User: The target is a DUF4325 domain-containing protein from Helicobacter: MLNVAEIIGKNIGVTTEDGEKLHNKIKETYKEGQKIEVSFDKVMVISHFLNVAIGKLYFEFPETSWDSLDKDIVYRGLSEDDDSLLKKEVIETAKFQSKNPNKAEEIQRKVLRRK
The starting design is a 90-residue minibinder: SKEEIKRKLEKLLKELEKASREEILDIVDELKDIKDEIVDSKYLDKEEKEKFEREYKRIMKLIDVYADTDEDALRILAIALVDSMLEYLN

Here is the predicted structure of the unmutated complex.
């Protein structure tokens, strides 16, 4: 089980830097066909953090992997609002943008500017 | 104007790097007025306003949680608020 508060060393998921810490830990641990749990217990998040940590997976992995990413990474400890933010906004937006190279390039430039 | 708002936000971003807790809270109060100016403007369409207001509201909720307990978290959240406003104005 990946504990978000332990990975980022704090109880708020806000910054690009902390999003990258979680992102890299998921990538190190992820193996297709094996479920991993990512626990947000005692962590409050904003969309930018989730875009960096989780949304970015859908840019870096090919579309053929998206069903596995959806099924094999289990997110726990999110409020109803944050769970909806992740699944209905962050992941859906990342999938759409990953298929549209011009928009994906523009968005990556904006994310890189954001602290 | 949009450019005046962006210049003010960039100035506040630099001030936040070295601001005390009280100065951060004063800046957050100023950001409330700037948020209203952005929302009441024609800079954003309806969908953009809704997304911006949701993000603003979420960050402000977290600021309220940490205002008196964690100055580093307060600074990080205030910076995130300014960055969000700048992103929506670009």
């Amino acid at each position: 089980m990946l504990n978000v508060a332990e990975i980022i060393g704090k109880n708020i998921g806000v910054t690009t830097e902390d999003g990258e810490k979680l992102h890299n830990k998921i990538k190190e641990t992820y193996k297709e066909g094996q479920k991993i749990e990512v626990s947000f217990d005692k962590v409050m998040v904003i969309s930018h953090f989730l875009n960096v940590a989780i949304g970015k997976l859908y840019f870096e992995f090919p579309e053929t992997s998206w069903d596995s990413l959806d099924k094999d990474i289990v997110y726990r400890g999110l409020s109803e609002d944050d769970d909806s933010l992740l699944k209905k906004e962050v992941i859906e937006t990342a999938k759409f943008q990953s298929k549209n190279p011009n928009k994906a390039e523009e968005i990556q430039r904006k994310v890189l500017r954001r602290k | 104007s949009k450019e005046e708002i962006k210049r003010k936000l960039e100035k506040l971003l630099k001030e936040l790097e070295k601001a005390s807790r009280e100065e951060i809270l004063d800046i957050v109060d100023e950001l409330k007025d700037i948020k209203d100016e952005i929302v009441d403007s024609k800079y954003l369409d309806k969908e953009e306003k809704e997304k911006f207001e949701r993000e603003y509201k979420r960050i402000m909720k977290l600021i309220d949680v940490y205002a008196d307990t964690d100055e580093d978290a307060l600074r990080i959240l205030a910076i995130a608020l300014v960055d969000s406003m700048l992103e929506y104005l670009n």
What is the site like?

Reply: Target loops supply hydrophobic I12, V14, M44 and I46, along with positively charged R114 and K115. Target helices add S47, H48, L85 and the acidic D82 and E89. The binder faces them with helices 3 and 4. Every structure and effect on binding here comes from computation, not experiment.

User: Binder D45, in a loop, has no stable target contact, while Y66 on helix 3 rests against target I12. How does D45->S + Y66->F fare against the start?

Reply: It is predicted to fare better and becomes the current lead. S45 makes no lasting contact, but F66 reaches target N11, I12 and M44. Dropping the hydroxyl may suit this largely hydrophobic patch, though neither mutation is tested alone.

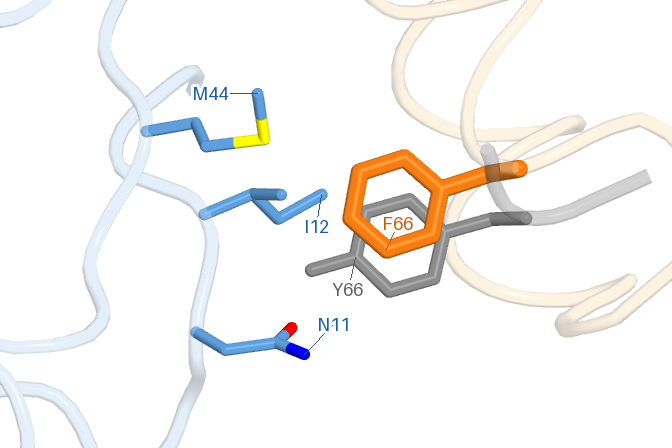
Binder Y66->F, with the old side chain gray, the new one orange, and target N11, I12 and M44 blue. The close-ups each come from a single predicted structure, whose polar contacts are dashed; a bond that most other predictions lack is treated as absent in the text.

User: Binder F66 has those contacts, and terminal N90 grazes target K110. Does F66->I + N90->K bind less well than the current lead?

Reply: Yes, far less well in the prediction, which finds no reliable pose. Isoleucine may lack the ring's reach, but N90->K could also contribute.

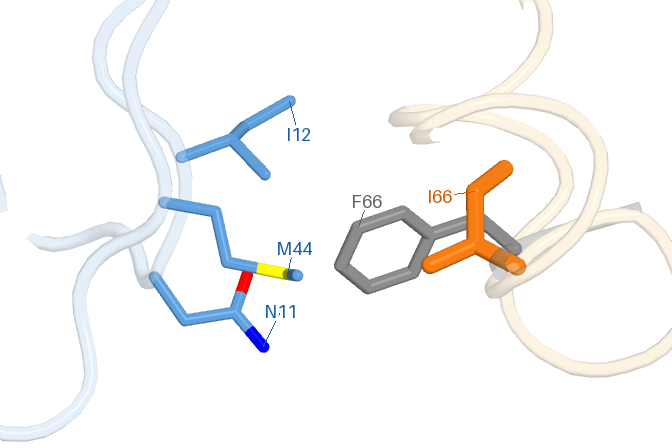
Binder F66->I overlaid on the earlier pose, beside target N11, I12 and M44.

User: Binder V65 on helix 3 leans on target M44. Briefly: V65->K and binding?

Reply: Essentially no predicted effect, so the lead stays. K65 still meets target M44, probably because lysine's hydrocarbon stem can stand in for valine.

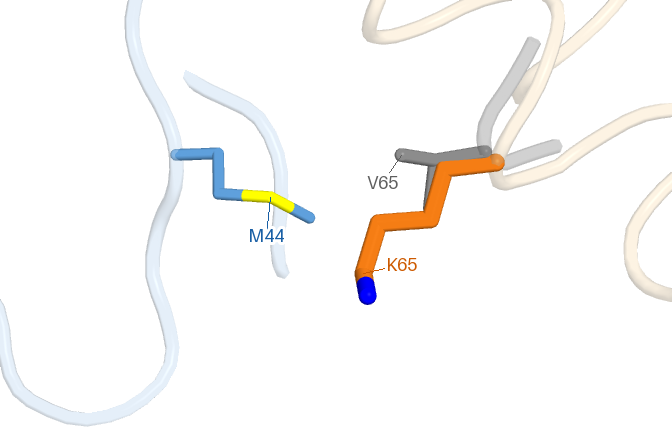
Binder V65->K beside target M44.

User: Binder R54 on helix 3 forms a salt bridge with target E89, and L77 on helix 4 brushes target V14. How does R54->E + L77->Y compare?

Reply: It is modelled as far worse, with no dependable placement. Glutamate may repel target E89, and tyrosine may crowd the hydrophobic loops.

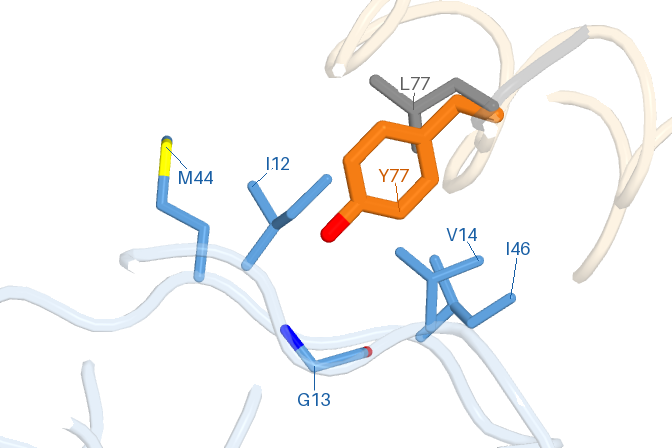
Binder L77->Y overlaid on the earlier pose, near target I12, V14, M44 and I46.

User: Binder E17 on helix 1 pairs with target K115, and E55 on helix 3 with target R114. Does E17->A + E55->D weaken binding?

Reply: Yes, predicted binding drops sharply. Both salt bridges vanish, and the shorter D55 hydrogen-bonds to target S47 instead. Binder D83 and E87 also release target K115 and R114, suggesting a looser hold on the target's basic tail.

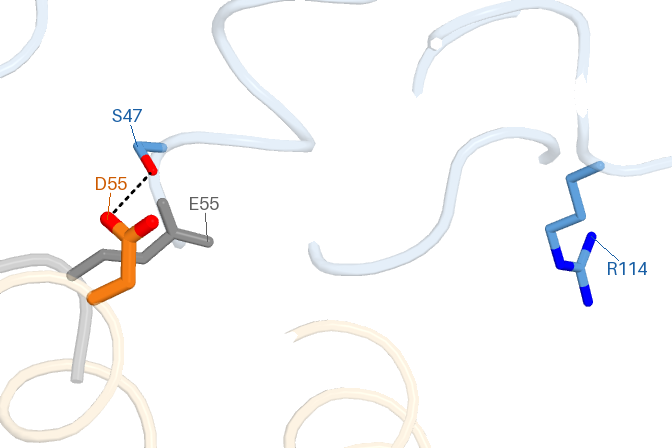
Binder E55->D with target S47 and R114.

User: Binder L62 on helix 3 touches target M44 and I79 on helix 4 touches target K115, with E55 and F66 placed as before. What does E55->M + L62->I + F66->Y + I79->V do to binding?

Reply: It impairs predicted binding. I62 keeps target M44, but M55 and V79 have no stable partners, and Y66 retains only target I12. The lost charge pair and reduced packing are both plausible causes.

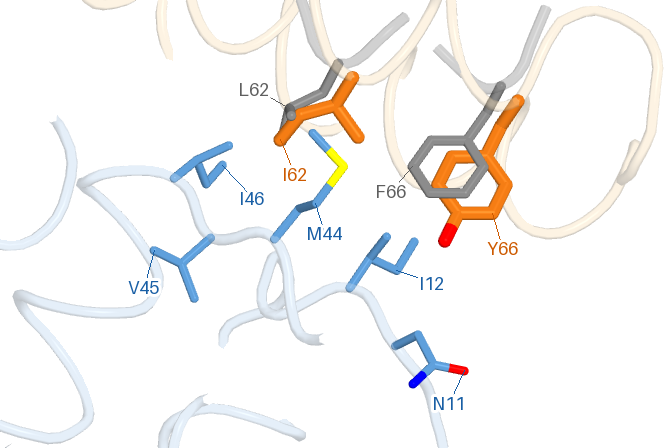
Binder F66->Y + L62->I near target N11, I12, M44 and I46.

User: Binder R58 on helix 3 bridges to target D82, and L62 lies against target M44. How does R58->F + L62->K fare?

Reply: Far worse, by prediction. F58 meets target I46 and L85, while K62 keeps target M44 and takes over the bridge to D82. However, binder V65 loses target M44, and F66 loses target N11 and I12. A charge at 62 may unsettle the neighbouring packing, though the new ring could too.

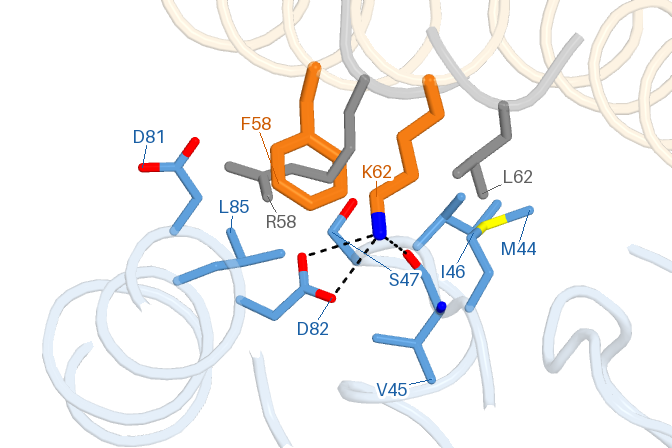
Binder R58->F + L62->K among target M44, I46, D82 and L85.

User: Binder E55 pairs with target R114, and A73 on helix 4 just reaches target I12. Does E55->D + A73->T bind less well?

Reply: Yes, it is expected to. T73 settles against target I12, but D55 loses the salt bridge and only skims target S47. Aspartate keeps the charge yet, one carbon shorter, probably lacks the reach.

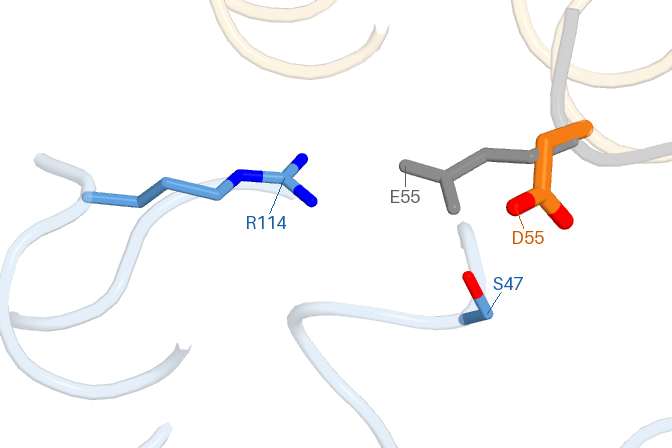
Binder E55->D beside target S47 and R114.

User: Binder L86 on helix 4 has no persistent target contact. In short: L86->I and binding?

Reply: It improves predicted binding, and this candidate becomes the current lead. I86 has no persistent contact either, while target R114 switches its salt bridge from binder E87 to D83. The effect may be indirect; the contacts do not clearly explain it.

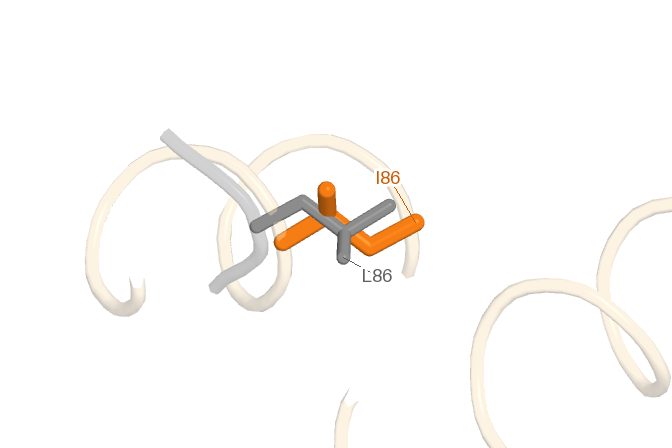
Binder L86->I, with no target residue close enough to draw.

User: Binder I59 on helix 3 sits against target I46, and S84 on helix 4 grazes target R114. F66 still covers target N11, I12 and M44, and I79 meets target K115. How does I59->L + F66->E + I79->L + S84->N fare?

Reply: Far worse in the model, and the pose shifts. L59 and E66 only brush target I46 and I12, L79 and N84 hold nothing steadily, and binder R54 and E55 lose their bridges. A charge facing the hydrophobic patch is a likely problem, but the four mutations cannot be separated.

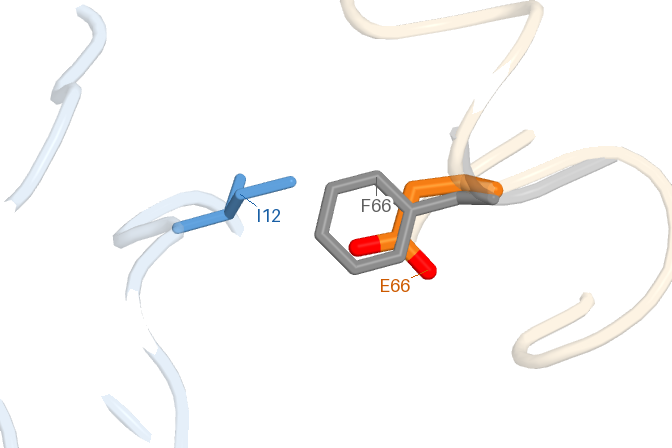
Binder F66->E near target I12, with the old binder overlaid on the new pose.

User: Binder E55 and helix 4's D83 both bridge to target R114, and D83 also hydrogen-bonds to the backbone of target K115. Is E55->W + D83->F a weaker binder?

Reply: Yes, much weaker by prediction, with no trustworthy pose. Replacing both acids with bulky rings presumably leaves the basic tail poorly matched.

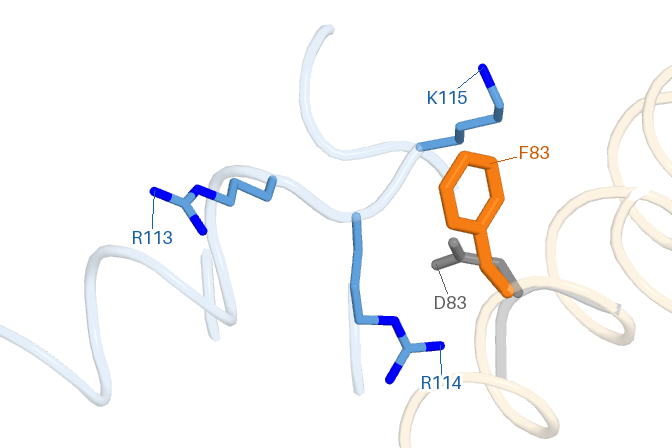
Binder D83->F overlaid on the earlier pose, beside target R113, R114 and K115.

User: Binder S84 makes only glancing contact with target R114. Briefly: S84->D and binding?

Reply: It greatly impairs computed binding. D84 gains a bridge to target R114, but binder E55 loses its own, and binder L13 and I79 come off target K115. The extra acid may draw the tail into a less favorable position, so a new salt bridge need not be a net gain.

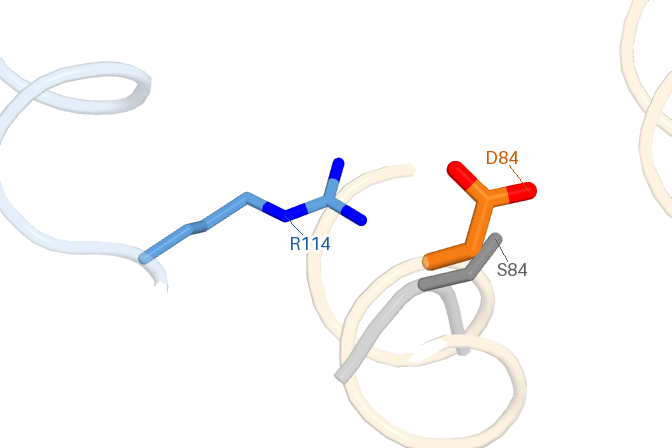
Binder S84->D beside target R114.

User: Binder R54 pairs with target E89, and F66 lies across target N11, I12 and M44. How does R54->M + F66->I compare with the current lead?

Reply: It is predicted to fare far worse. Neither new residue keeps a stable target contact. Methionine cannot supply the charge, and isoleucine again seems a poor substitute for the ring, though their shares of the loss are unknown.

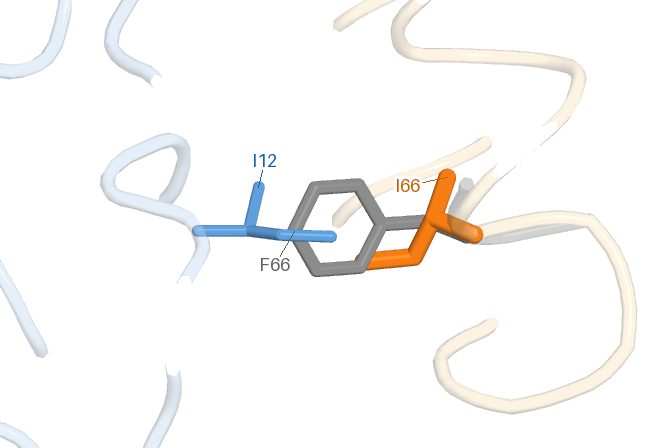
Binder F66->I near target I12, with the old binder overlaid on the new pose.

User: Binder K42 in a loop and K61 on helix 3 lack steady partners. L62 touches target M44, and L77 now rests on target I12 and V14. Does K42->N + K61->R + L62->I + L77->A bind less well?

Reply: No, it is predicted to bind better and becomes the current lead. R61 lies against target M44 and bridges to target D82, which binder R58 releases. I62 touches both target I12 and M44, while N42 and A77 make no lasting contact. Binder E55 trades target R114 for hydrogen bonds to target S47. The contacts at 61 and 62 plausibly help, but no mutation is isolated.

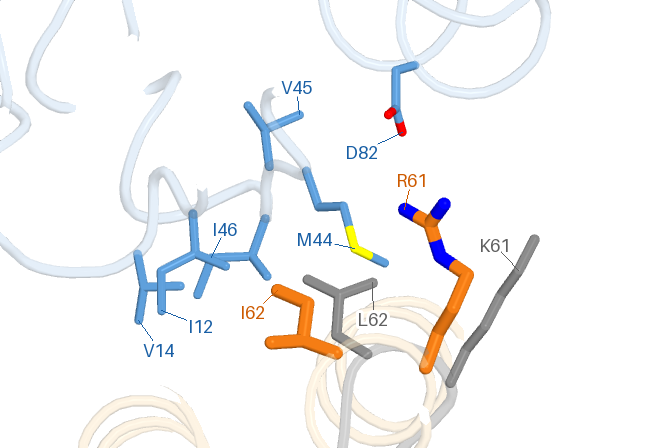
Binder L62->I + K61->R among target I12, M44, I46 and D82.

User: Binder R58 now rests on target I46 and L85, and N90 skims target R113. What does R58->M + N90->Q do to binding?

Reply: Predicted binding is about the same, so the lead is unchanged. M58 contacts target V45, I46, S47 and L85, Q90 grazes target K110, and binder E55 returns to target R114. With binder R61 serving target D82, position 58 apparently can do without a charge.

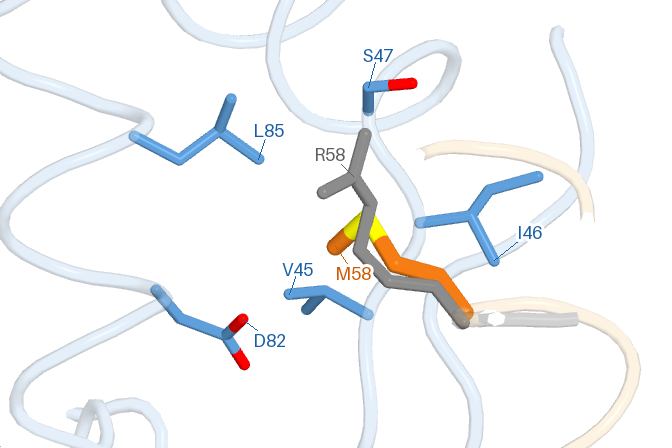
Binder R58->M among target V45, I46, S47 and L85.

User: Binder I62 nestles against target I12 and M44. How does I62->Y fare?

Reply: Far worse in the prediction, which yields no convincing pose. Tyrosine is probably too large for a space that accommodates leucine or isoleucine.

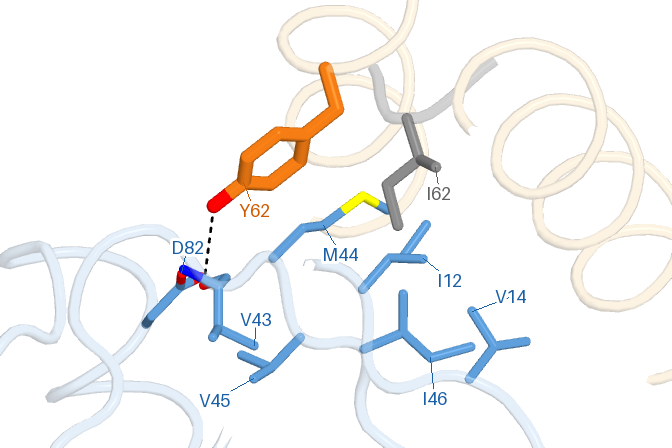
Binder I62->Y overlaid on the earlier pose, near target I12, V14, M44 and I46.

User: Which design is best overall?

Reply: The one carrying K42->N + D45->S + K61->R + L62->I + Y66->F + L77->A + L86->I. It is predicted to bind far better than the start, with a confidently modelled interface.
Its sequence is: SKEEIKRKLEKLLKELEKASREEILDIVDELKDIKDEIVDSNYLSKEEKEKFEREYKRIMRIIDVFADTDEDALRIAAIALVDSMIEYLN

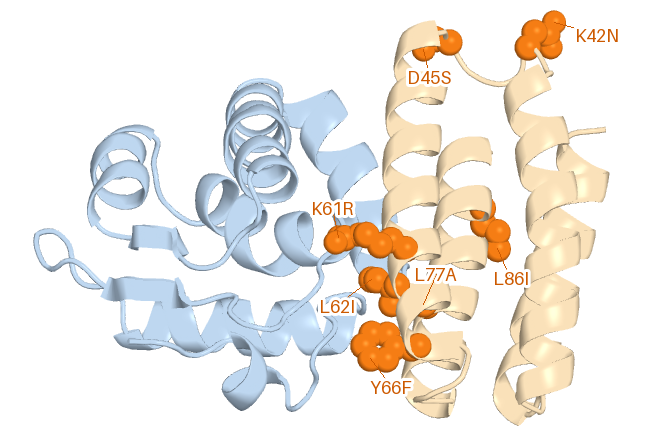
The final complex, with the target pale blue, the binder pale orange, and side chains that differ from the start as orange spheres.

User: What does this target want from a binder?

Reply: The predictions favor a hydrophobic centre, carried mostly by helix 3. Binder I59, I62, V65 and F66, with I76 on helix 4, cover target I12, V14, M44 and I46. A medium aliphatic side chain suits 62 and phenylalanine appears to suit 66, while 65 tolerates lysine and 58 accepts methionine when R61 is present.

Around that centre, they favor long, complementary charged side chains: binder R54 for target E89, R61 for target D82, and E87 for target R114. Glutamate at binder 55 can reach either target R114 or the backbone of target S47 and H48.

They disfavor tyrosine at binder 62 and an extra acid at 84. With less certainty, because those mutations come in combinations, they also argue against a charge at 62 or 66, losing the ring at 66, and replacing binder R54, E55 or D83, even when E55 only shortens to aspartate.